# A nanobody against a bacterial DUF3143 protein

A site that mixes greasy and charged side chains poses a chemical problem: a binder must cover the hydrophobic surface without leaving nearby polar groups cut off from both water and partners. On this bacterial DUF3143 domain-containing protein, helices and loops present tryptophan, tyrosine and aliphatic residues alongside glutamates and glutamines.

Target sequence: MITQRSPHPLWYLEVLEQACTANWQLTTEEVEQLIGVKPHCHRDETVYQRGNWRFTKVGKLGGQTAWRVSKESES

Starting nanobody (VHH): QLQLVESGGGLVQAGGSMRLSCAASGSIGKFVNGWHRQAPGKQRELVAAILPINTLYDDSVKGRFTISRDNTKNTVYLQMNSLKVEDTAVYYCARFRNNRGRPRDYWGQGTQVTVSS

Predicted starting complex, target first:
Amino acid sequence: MITQRSPHPLWYLEVLEQACTANWQLTTEEVEQLIGVKPHCHRDETVYQRGNWRFTKVGKLGGQTAWRVSKESES
Amino acid sequence: QLQLVESGGGLVQAGGSMRLSCAASGSIGKFVNGWHRQAPGKQRELVAAILPINTLYDDSVKGRFTISRDNTKNTVYLQMNSLKVEDTAVYYCARFRNNRGRPRDYWGQGTQVTVSS
Repeated sequence: MITQRSPHPLWYLEVLEQACTANWQLTTEEVEQLIGVKPHCHRDETVYQRGNWRFTKVGKLGGQTAWRVSKESES
Repeated sequence: QLQLVESGGGLVQAGGSMRLSCAASGSIGKFVNGWHRQAPGKQRELVAAILPINTLYDDSVKGRFTISRDNTKNTVYLQMNSLKVEDTAVYYCARFRNNRGRPRDYWGQGTQVTVSS
């Protein structure tokens, strides 16, 4: 195995950036693949936040909760 | 150790088609698969990614490129149709695994795609 490093962030962050920009819907499983944990919300909440990323419940996709990705404002 | 080997690149006329393959050898596991490209003088950019349900594409290739995989061969493909000179780049396949918040990525050596007018 040979890995090449880039001066840019790891490319899963680019997937999240594109999901955010293009307003994609991701399943719980797909979010877990990207961030390493399943998104979850307390009762009455629709947003799961991890770092600068927000995952908002927006319905169902493939029998799972569907999430939309957004970012906190850069500051 | 996981090794990724791209194949299928070369010279093609604008409007043509080409299929890239990315075969993995070594460690078998669950990965997010993707294709990136880097044109001369530009930064490497994500072209496509494939997840269990979703397939994601950069806007510049949407409708022209299709990412797919064959899990039995541990191989990921990129079908490129309606090629443009602007698609000329070195194409890299990549795999990604996030183990409880510890992200790791793996890259192939790259294959040159040259689109002539």

Numbering runs sequentially along each chain, without an antibody scheme. All structures and outcomes here are computed from models of the interface, not measured.

At the start, binder Val32, His36, Leu46, Phe96 and others surround target Trp11. The binder's CDR2 loop lies against target Glu30, while its CDR3 reaches target Leu34 to Gly36. Each round is compared with the current lead, initially this design. Every swap is in the binder, and target residues are always labelled as such.

## CDR2 and CDR3 on the flanks of the site

Round 1 is L56T/N98D, and predicted binding deteriorates. The shorter Thr56 keeps target Trp24 but loses target Val15. Asn98 hydrogen-bonds to the backbone of target Leu34 and Ile35, whereas Asp98 finds no lasting partner, perhaps because a carboxylate cannot donate hydrogen bonds. Either swap could be responsible, and neither is kept.

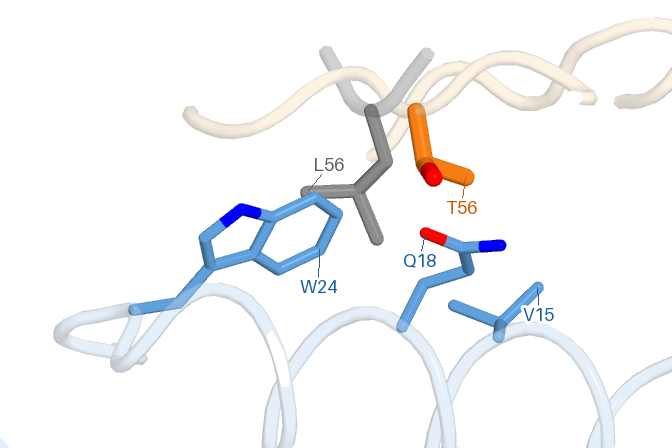
L56T beside target Val15, Gln18 and Trp24, with the old side chain gray, the new one orange and target residues blue. These views use one predicted model apiece and draw its polar contacts as dashes; only those that persist from model to model count as bonds in the text.

Round 2 is D58L/R95L, and my read is probably no real difference in predicted affinity. Position 58 only grazes target Gln18, and position 95 target Trp11, before and after. The leucines apparently find little to bury, and the starting design remains the current lead.

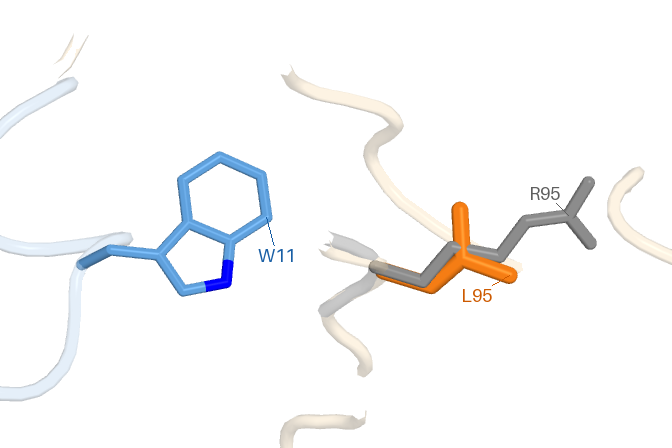
R95L beside target Trp11.

In round 3, N54Y/N98Y behaves in the model as a compromised binder. Tyr54 lies along target Trp24 to Leu26 but gives up the asparagine's hydrogen bonds to target Glu30. Tyr98 keeps the bond to the backbone of target Leu34 and loses that to target Ile35. Aromatic contact seems not to repay the lost polar pairing, and both swaps are dropped.

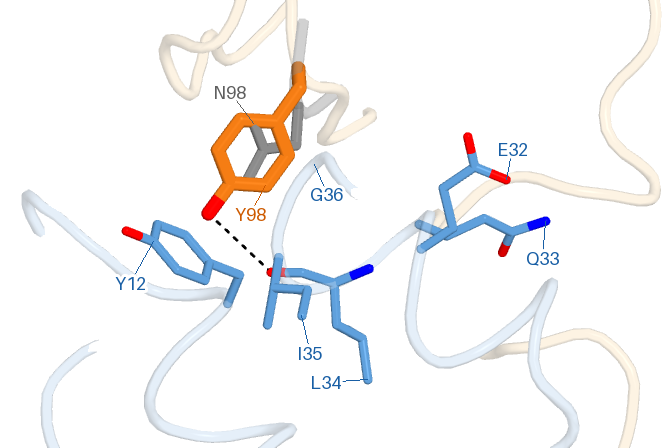
N98Y with target Tyr12 and Glu32 to Gly36.

Round 4 is I53R/N98R, and in a word the prediction is better. Arg53 trades isoleucine's packing and backbone bond at target Glu30 for a salt bridge, still touching target Leu61. Arg98 exchanges asparagine's bonds to the target backbone for a hydrogen bond to target Tyr12, resting against that ring and target Ile35. Arginine's long stem and charged tip plausibly suit such mixed surfaces. Both swaps enter the current lead and share the credit.

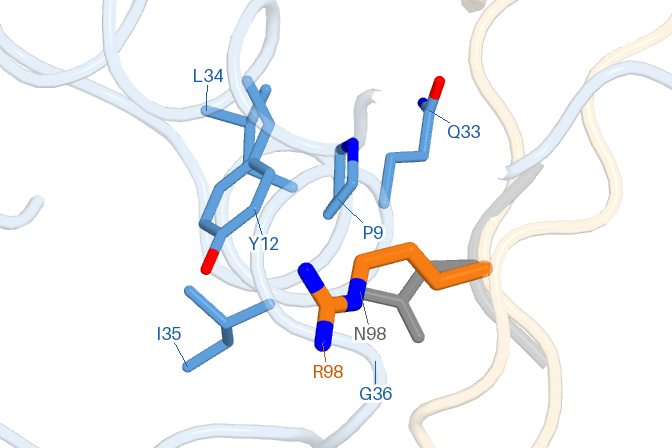
N98R with target Pro9, Tyr12 and Gln33 to Gly36.

Round 5 is R100Y, and predicted binding deteriorates sharply. Neither side chain holds a steady contact with the target. Elsewhere, Val32 loses its backbone hydrogen bond to target Gln33, acquired in round 4, and Phe96 leaves target Gln33 and Leu34. The effect may be indirect, as local contacts do not explain it. Arg100 stays.

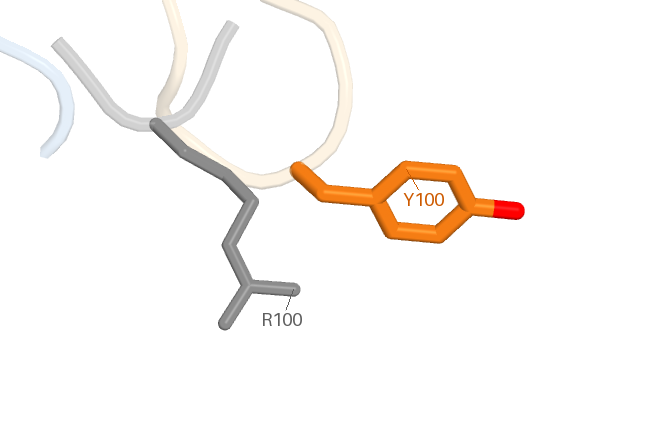
R100Y with the old binder laid onto the new pose and no target residue near enough to draw.

Round 6 is R53Y/A94G, which I read as a large loss in predicted affinity. Tyr53 spreads over target Thr27, Glu30, Leu61 and Gly62 but cannot form the salt bridge. Gly94 loses alanine's faint touch on target Trp11. The binder shifts, with His36 and Leu46 leaving that tryptophan, so extra contact at the edge may come at the centre's expense. The pair is discarded.

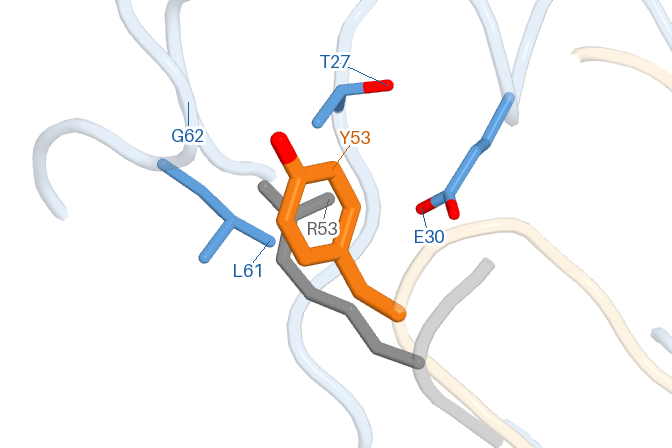
R53Y among target Thr27, Glu30, Leu61 and Gly62.

In round 7, G101D is modelled as a severely compromised binder. Asp101 gains a salt bridge to target Arg50 where glycine has no stable contact, yet Val32's bond and Phe96's contact with target Gln33 both disappear. Glycine may permit a loop shape that aspartate disfavors, and it is retained.

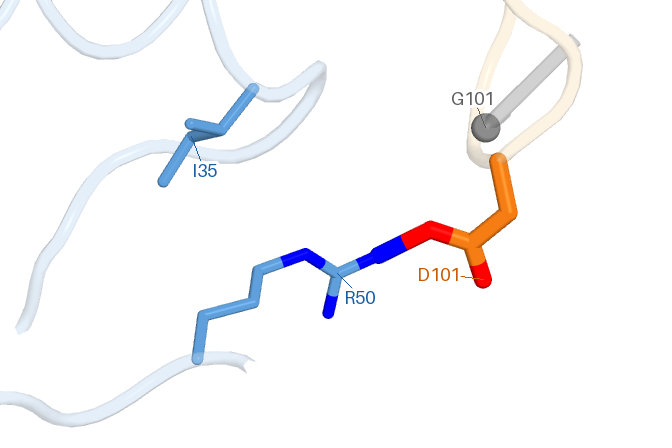
G101D near target Ile35 and Arg50.

## Around target Trp11 and Tyr12

Round 8 is D105S, and in brief the prediction is much worse. Serine hydrogen-bonds to target Trp11 just as aspartate does, although a neutral hydroxyl is generally a weaker acceptor. That difference may matter, as may the loss of Val32's bond to target Gln33. A new salt bridge from Lys30 to target Glu29 does not rescue the variant, so Asp105 stays.

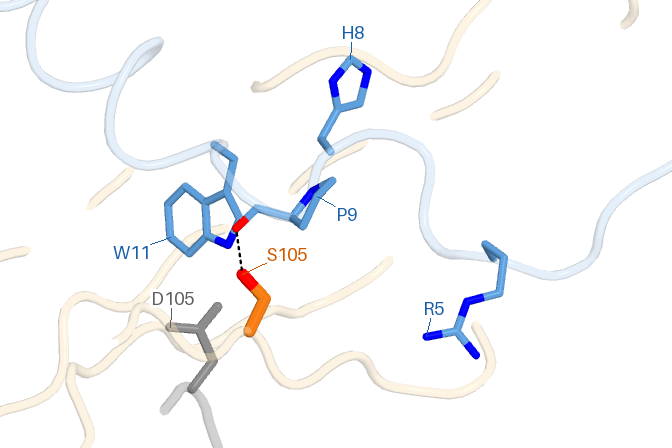
D105S with target Arg5, His8, Pro9 and Trp11.

Round 9 is G34K, and binding is expected to deteriorate greatly. Lysine presses against target Trp11, which glycine only skims, but the binder moves: His36 loses target Trp11 and Leu51 loses target Trp24. The tryptophan probably needs the space that glycine leaves, and Gly34 is kept.

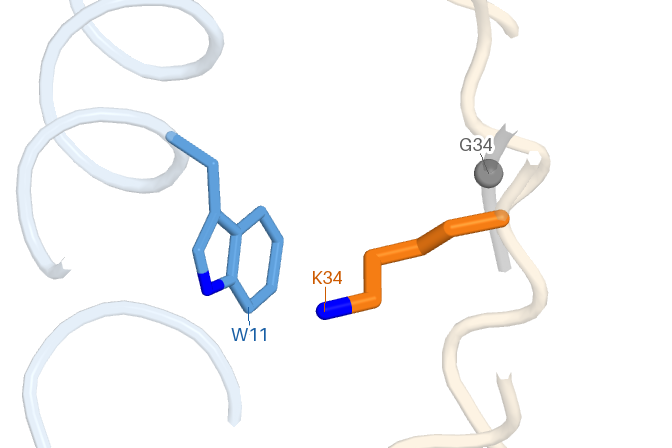
G34K beside target Trp11.

Round 10 is F31H/R98S, and my read is a loss in predicted affinity. Position 31 remains at the fringe of target Gln33. Ser98 touches target Ile35 and bonds to the backbone of target Gln33 and Gly36, but no longer reaches target Tyr12. That shortfall is a plausible cause, though the swaps are not separated. Neither is carried forward.

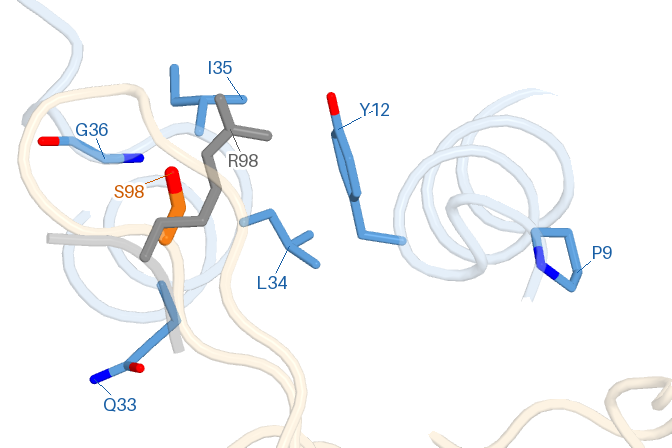
R98S with target Pro9, Tyr12 and Gln33 to Gly36.

In round 11, F96V/R104V behaves computationally as a badly compromised binder. Phe96 spans target Trp11, Tyr12, Gln33 and Leu34, while Val96 reaches only the tryptophan. Position 104 has no persistent target contact in either form. Valine looks too short for this hydrophobic patch, though an indirect cost at 104 is possible. The current lead stands.

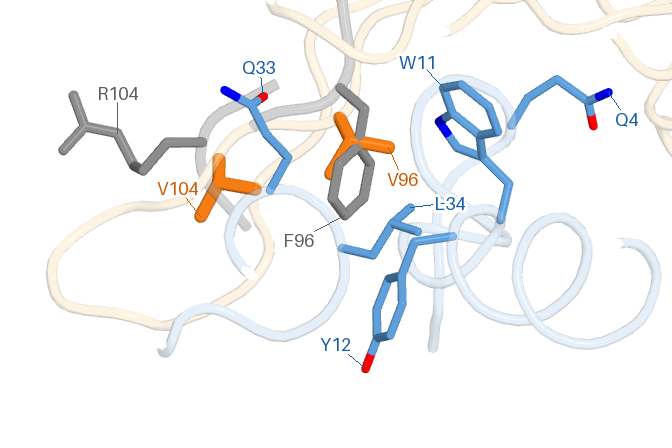
F96V/R104V with target Gln4, Trp11, Tyr12, Gln33 and Leu34.

Round 12 is R98L, and in a word the forecast is worse. Leucine merely brushes target Gly36, giving up arginine's hydrogen bond to target Tyr12 and its packing against target Tyr12 and Ile35. This swap isolates position 98 and suggests that hydrophobicity cannot replace arginine's reach and polar tip. Arg98 stays.

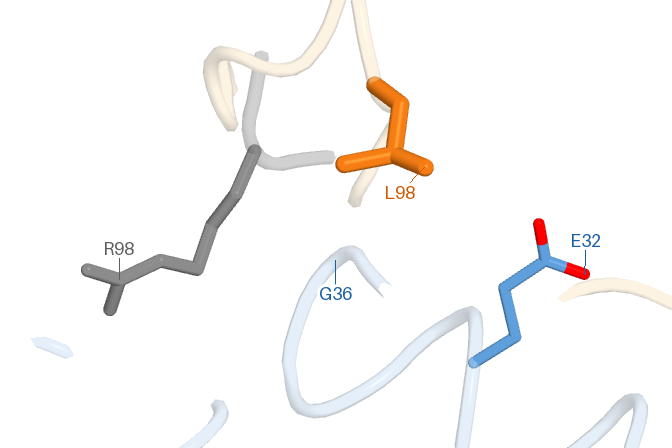
R98L near target Glu32 and Gly36, with the old binder laid onto the new pose.

## From target Trp24 to Gln33

Round 13 is N54W/T55W, and modelled binding deteriorates steeply. Trp54 keeps asparagine's contact with target Trp24 and adds a bond to the backbone of target Gln25, while position 55 still hardly meets target Trp24. Val32 again loses its bond to target Gln33. The bulky rings may disturb how the binder sits, and both are dropped.

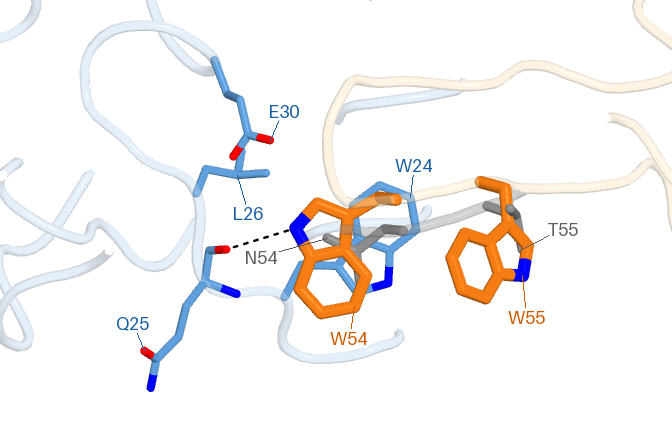
N54W/T55W with target Trp24, Gln25, Leu26 and Glu30.

Round 14 is L56R/F96V, and I read it as a large loss in expected affinity. In the current lead, Leu56 covers target Val15, Gln18 and Trp24, and Phe96 fills the patch around target Tyr12. The variant cannot be placed reliably on the target, so its contacts are unknown. Adding charge at one largely greasy patch while shrinking a side chain at another is a possible cause. Neither swap is kept.

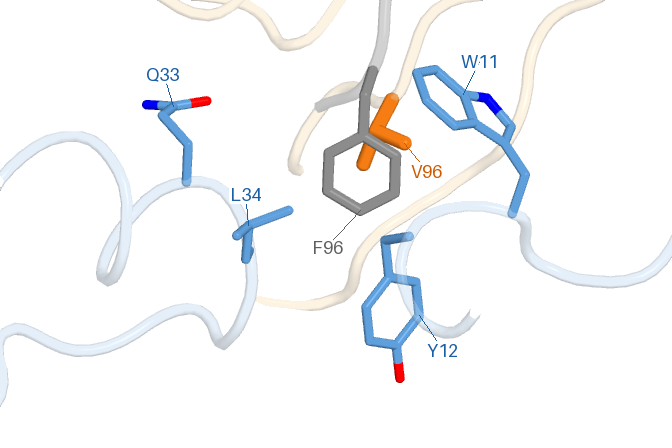
F96V with target Trp11, Tyr12, Gln33 and Leu34.

In round 15, K30Y/R104S is predicted to be a heavily compromised binder. Lys30's backbone hydrogen-bonds to target Gln33, whereas Tyr30 scarcely reaches it, and Val32's bond goes too. Position 104 again has no steady partner. CDR1 may have slipped, although both variants that remove Arg104 fare badly, so it cannot be cleared. The current lead is unchanged.

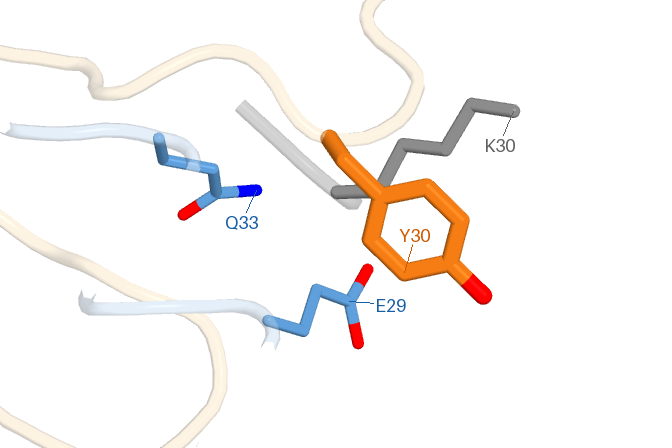
K30Y near target Glu29 and Gln33, with the old binder laid onto the new pose.

Round 16 is L56V/P103L, and the short version of the prediction is far worse. Val56 retains target Gln18 and Trp24 but, like threonine earlier, loses target Val15. Leu103 gains a contact with target Tyr12 that proline lacks, yet removing proline may loosen CDR3, and the Val32 and Phe96 links to target Gln33 vanish. Both swaps are set aside.

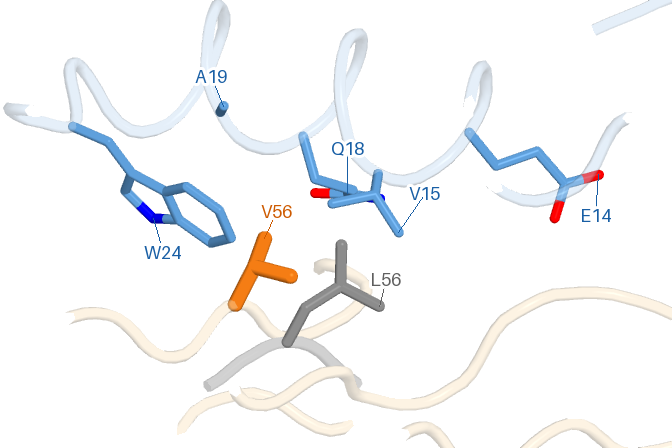
L56V with target Glu14, Val15, Gln18, Ala19 and Trp24.

## The helix carrying target Glu30 and Leu34

Round 17 is F31Y/V32I, and predicted binding improves. Tyr31, like phenylalanine, only grazes target Gln33. Ile32 preserves valine's contact with target Trp11 and its backbone bond to target Gln33, and adds packing against target Gln33 and Leu34. Its extra carbon plausibly fills a gap, although Tyr31 may contribute. Both join the current lead.

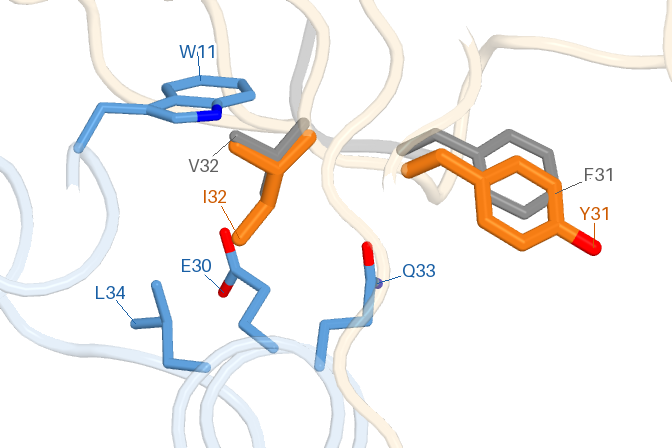
F31Y/V32I with target Trp11, Glu30, Gln33 and Leu34.

Round 18 is L51N/P52L, and my read is a large loss in computed affinity. Asn51 gains hydrogen bonds to target Glu30 and the backbone of target Gln25, but loses target Val15. Leu52 replaces proline's packing against target Glu30 with a backbone bond and touches target Leu61. The binder shifts, and Ile32 stops resting against target Trp11 and Gln33. The new bonds seem a poor exchange for central packing, and the pair is dropped.

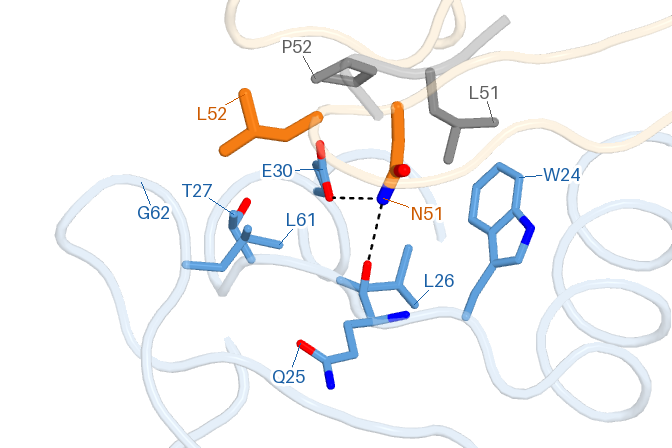
L51N/P52L with target Trp24 to Thr27, Glu30, Leu61 and Gly62.

In round 19, F96L behaves in the model as an improved binder. Leucine gives up target Gln33 but keeps target Trp11, Tyr12 and Leu34. Elsewhere, Asn54 gains a hydrogen bond to target Trp24, and Arg98 loses one to the backbone of target Leu34. Taken with the valine variants, this suggests that position 96 needs hydrophobic reach more than an aromatic ring. Leu96 enters the current lead.

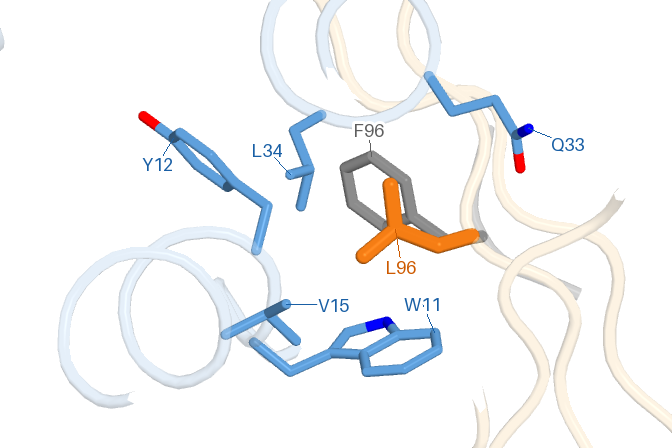
F96L with target Trp11, Tyr12, Val15, Gln33 and Leu34.

## The whole interface

The best design carries F31Y/V32I/I53R/F96L/N98R and is predicted to bind far better than the start, with a confidently modelled interface.

Final sequence: QLQLVESGGGLVQAGGSMRLSCAASGSIGKYINGWHRQAPGKQRELVAAILPRNTLYDDSVKGRFTISRDNTKNTVYLQMNSLKVEDTAVYYCARLRRNRGRPRDYWGQGTQVTVSS

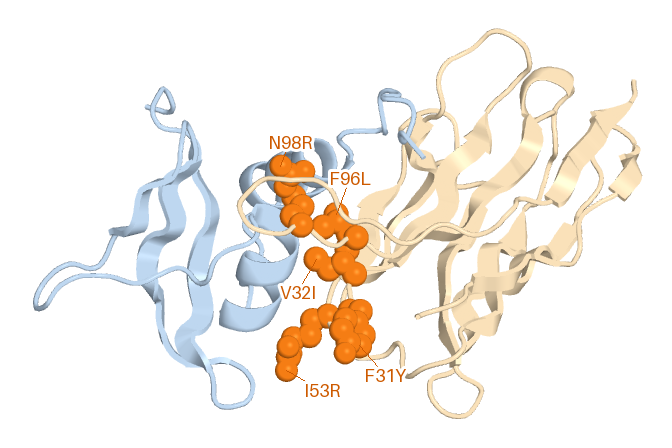
The final complex, with the target pale blue, the binder pale orange and side chains that differ from the start as orange spheres.

The predictions favor a closely fitted hydrophobic centre over target Trp11, Tyr12 and Leu34. Medium-sized aliphatic side chains, Ile32 and Leu96, supply it alongside framework His36 and Leu46. Gly34 appears to leave room for target Trp11, and Asp105 hydrogen-bonds to it. Keeping the backbone at binder positions 30 and 32 bonded to target Gln33 also looks useful, since many poorer variants lose the bond at 32.

On the flanks, the models favor a long, polar-tipped arginine at 98, beside target Tyr12 and Ile35. They also favor Leu51, Pro52, Arg53, Asn54 and Leu56, though that evidence comes from paired swaps. In the final model both arginines contribute packing, without the salt bridge and hydrogen bond of round 4, so those particular bonds may be dispensable.

The predictions argue against crowding target Trp11, cutting position 96 down to valine, shortening Leu56 or putting large aromatics into CDR2. They also favor keeping Arg100 and Gly101, which may help shape CDR3. A new contact at the edge is unlikely to pay if it unsettles the fit around target Trp11 and Gln33.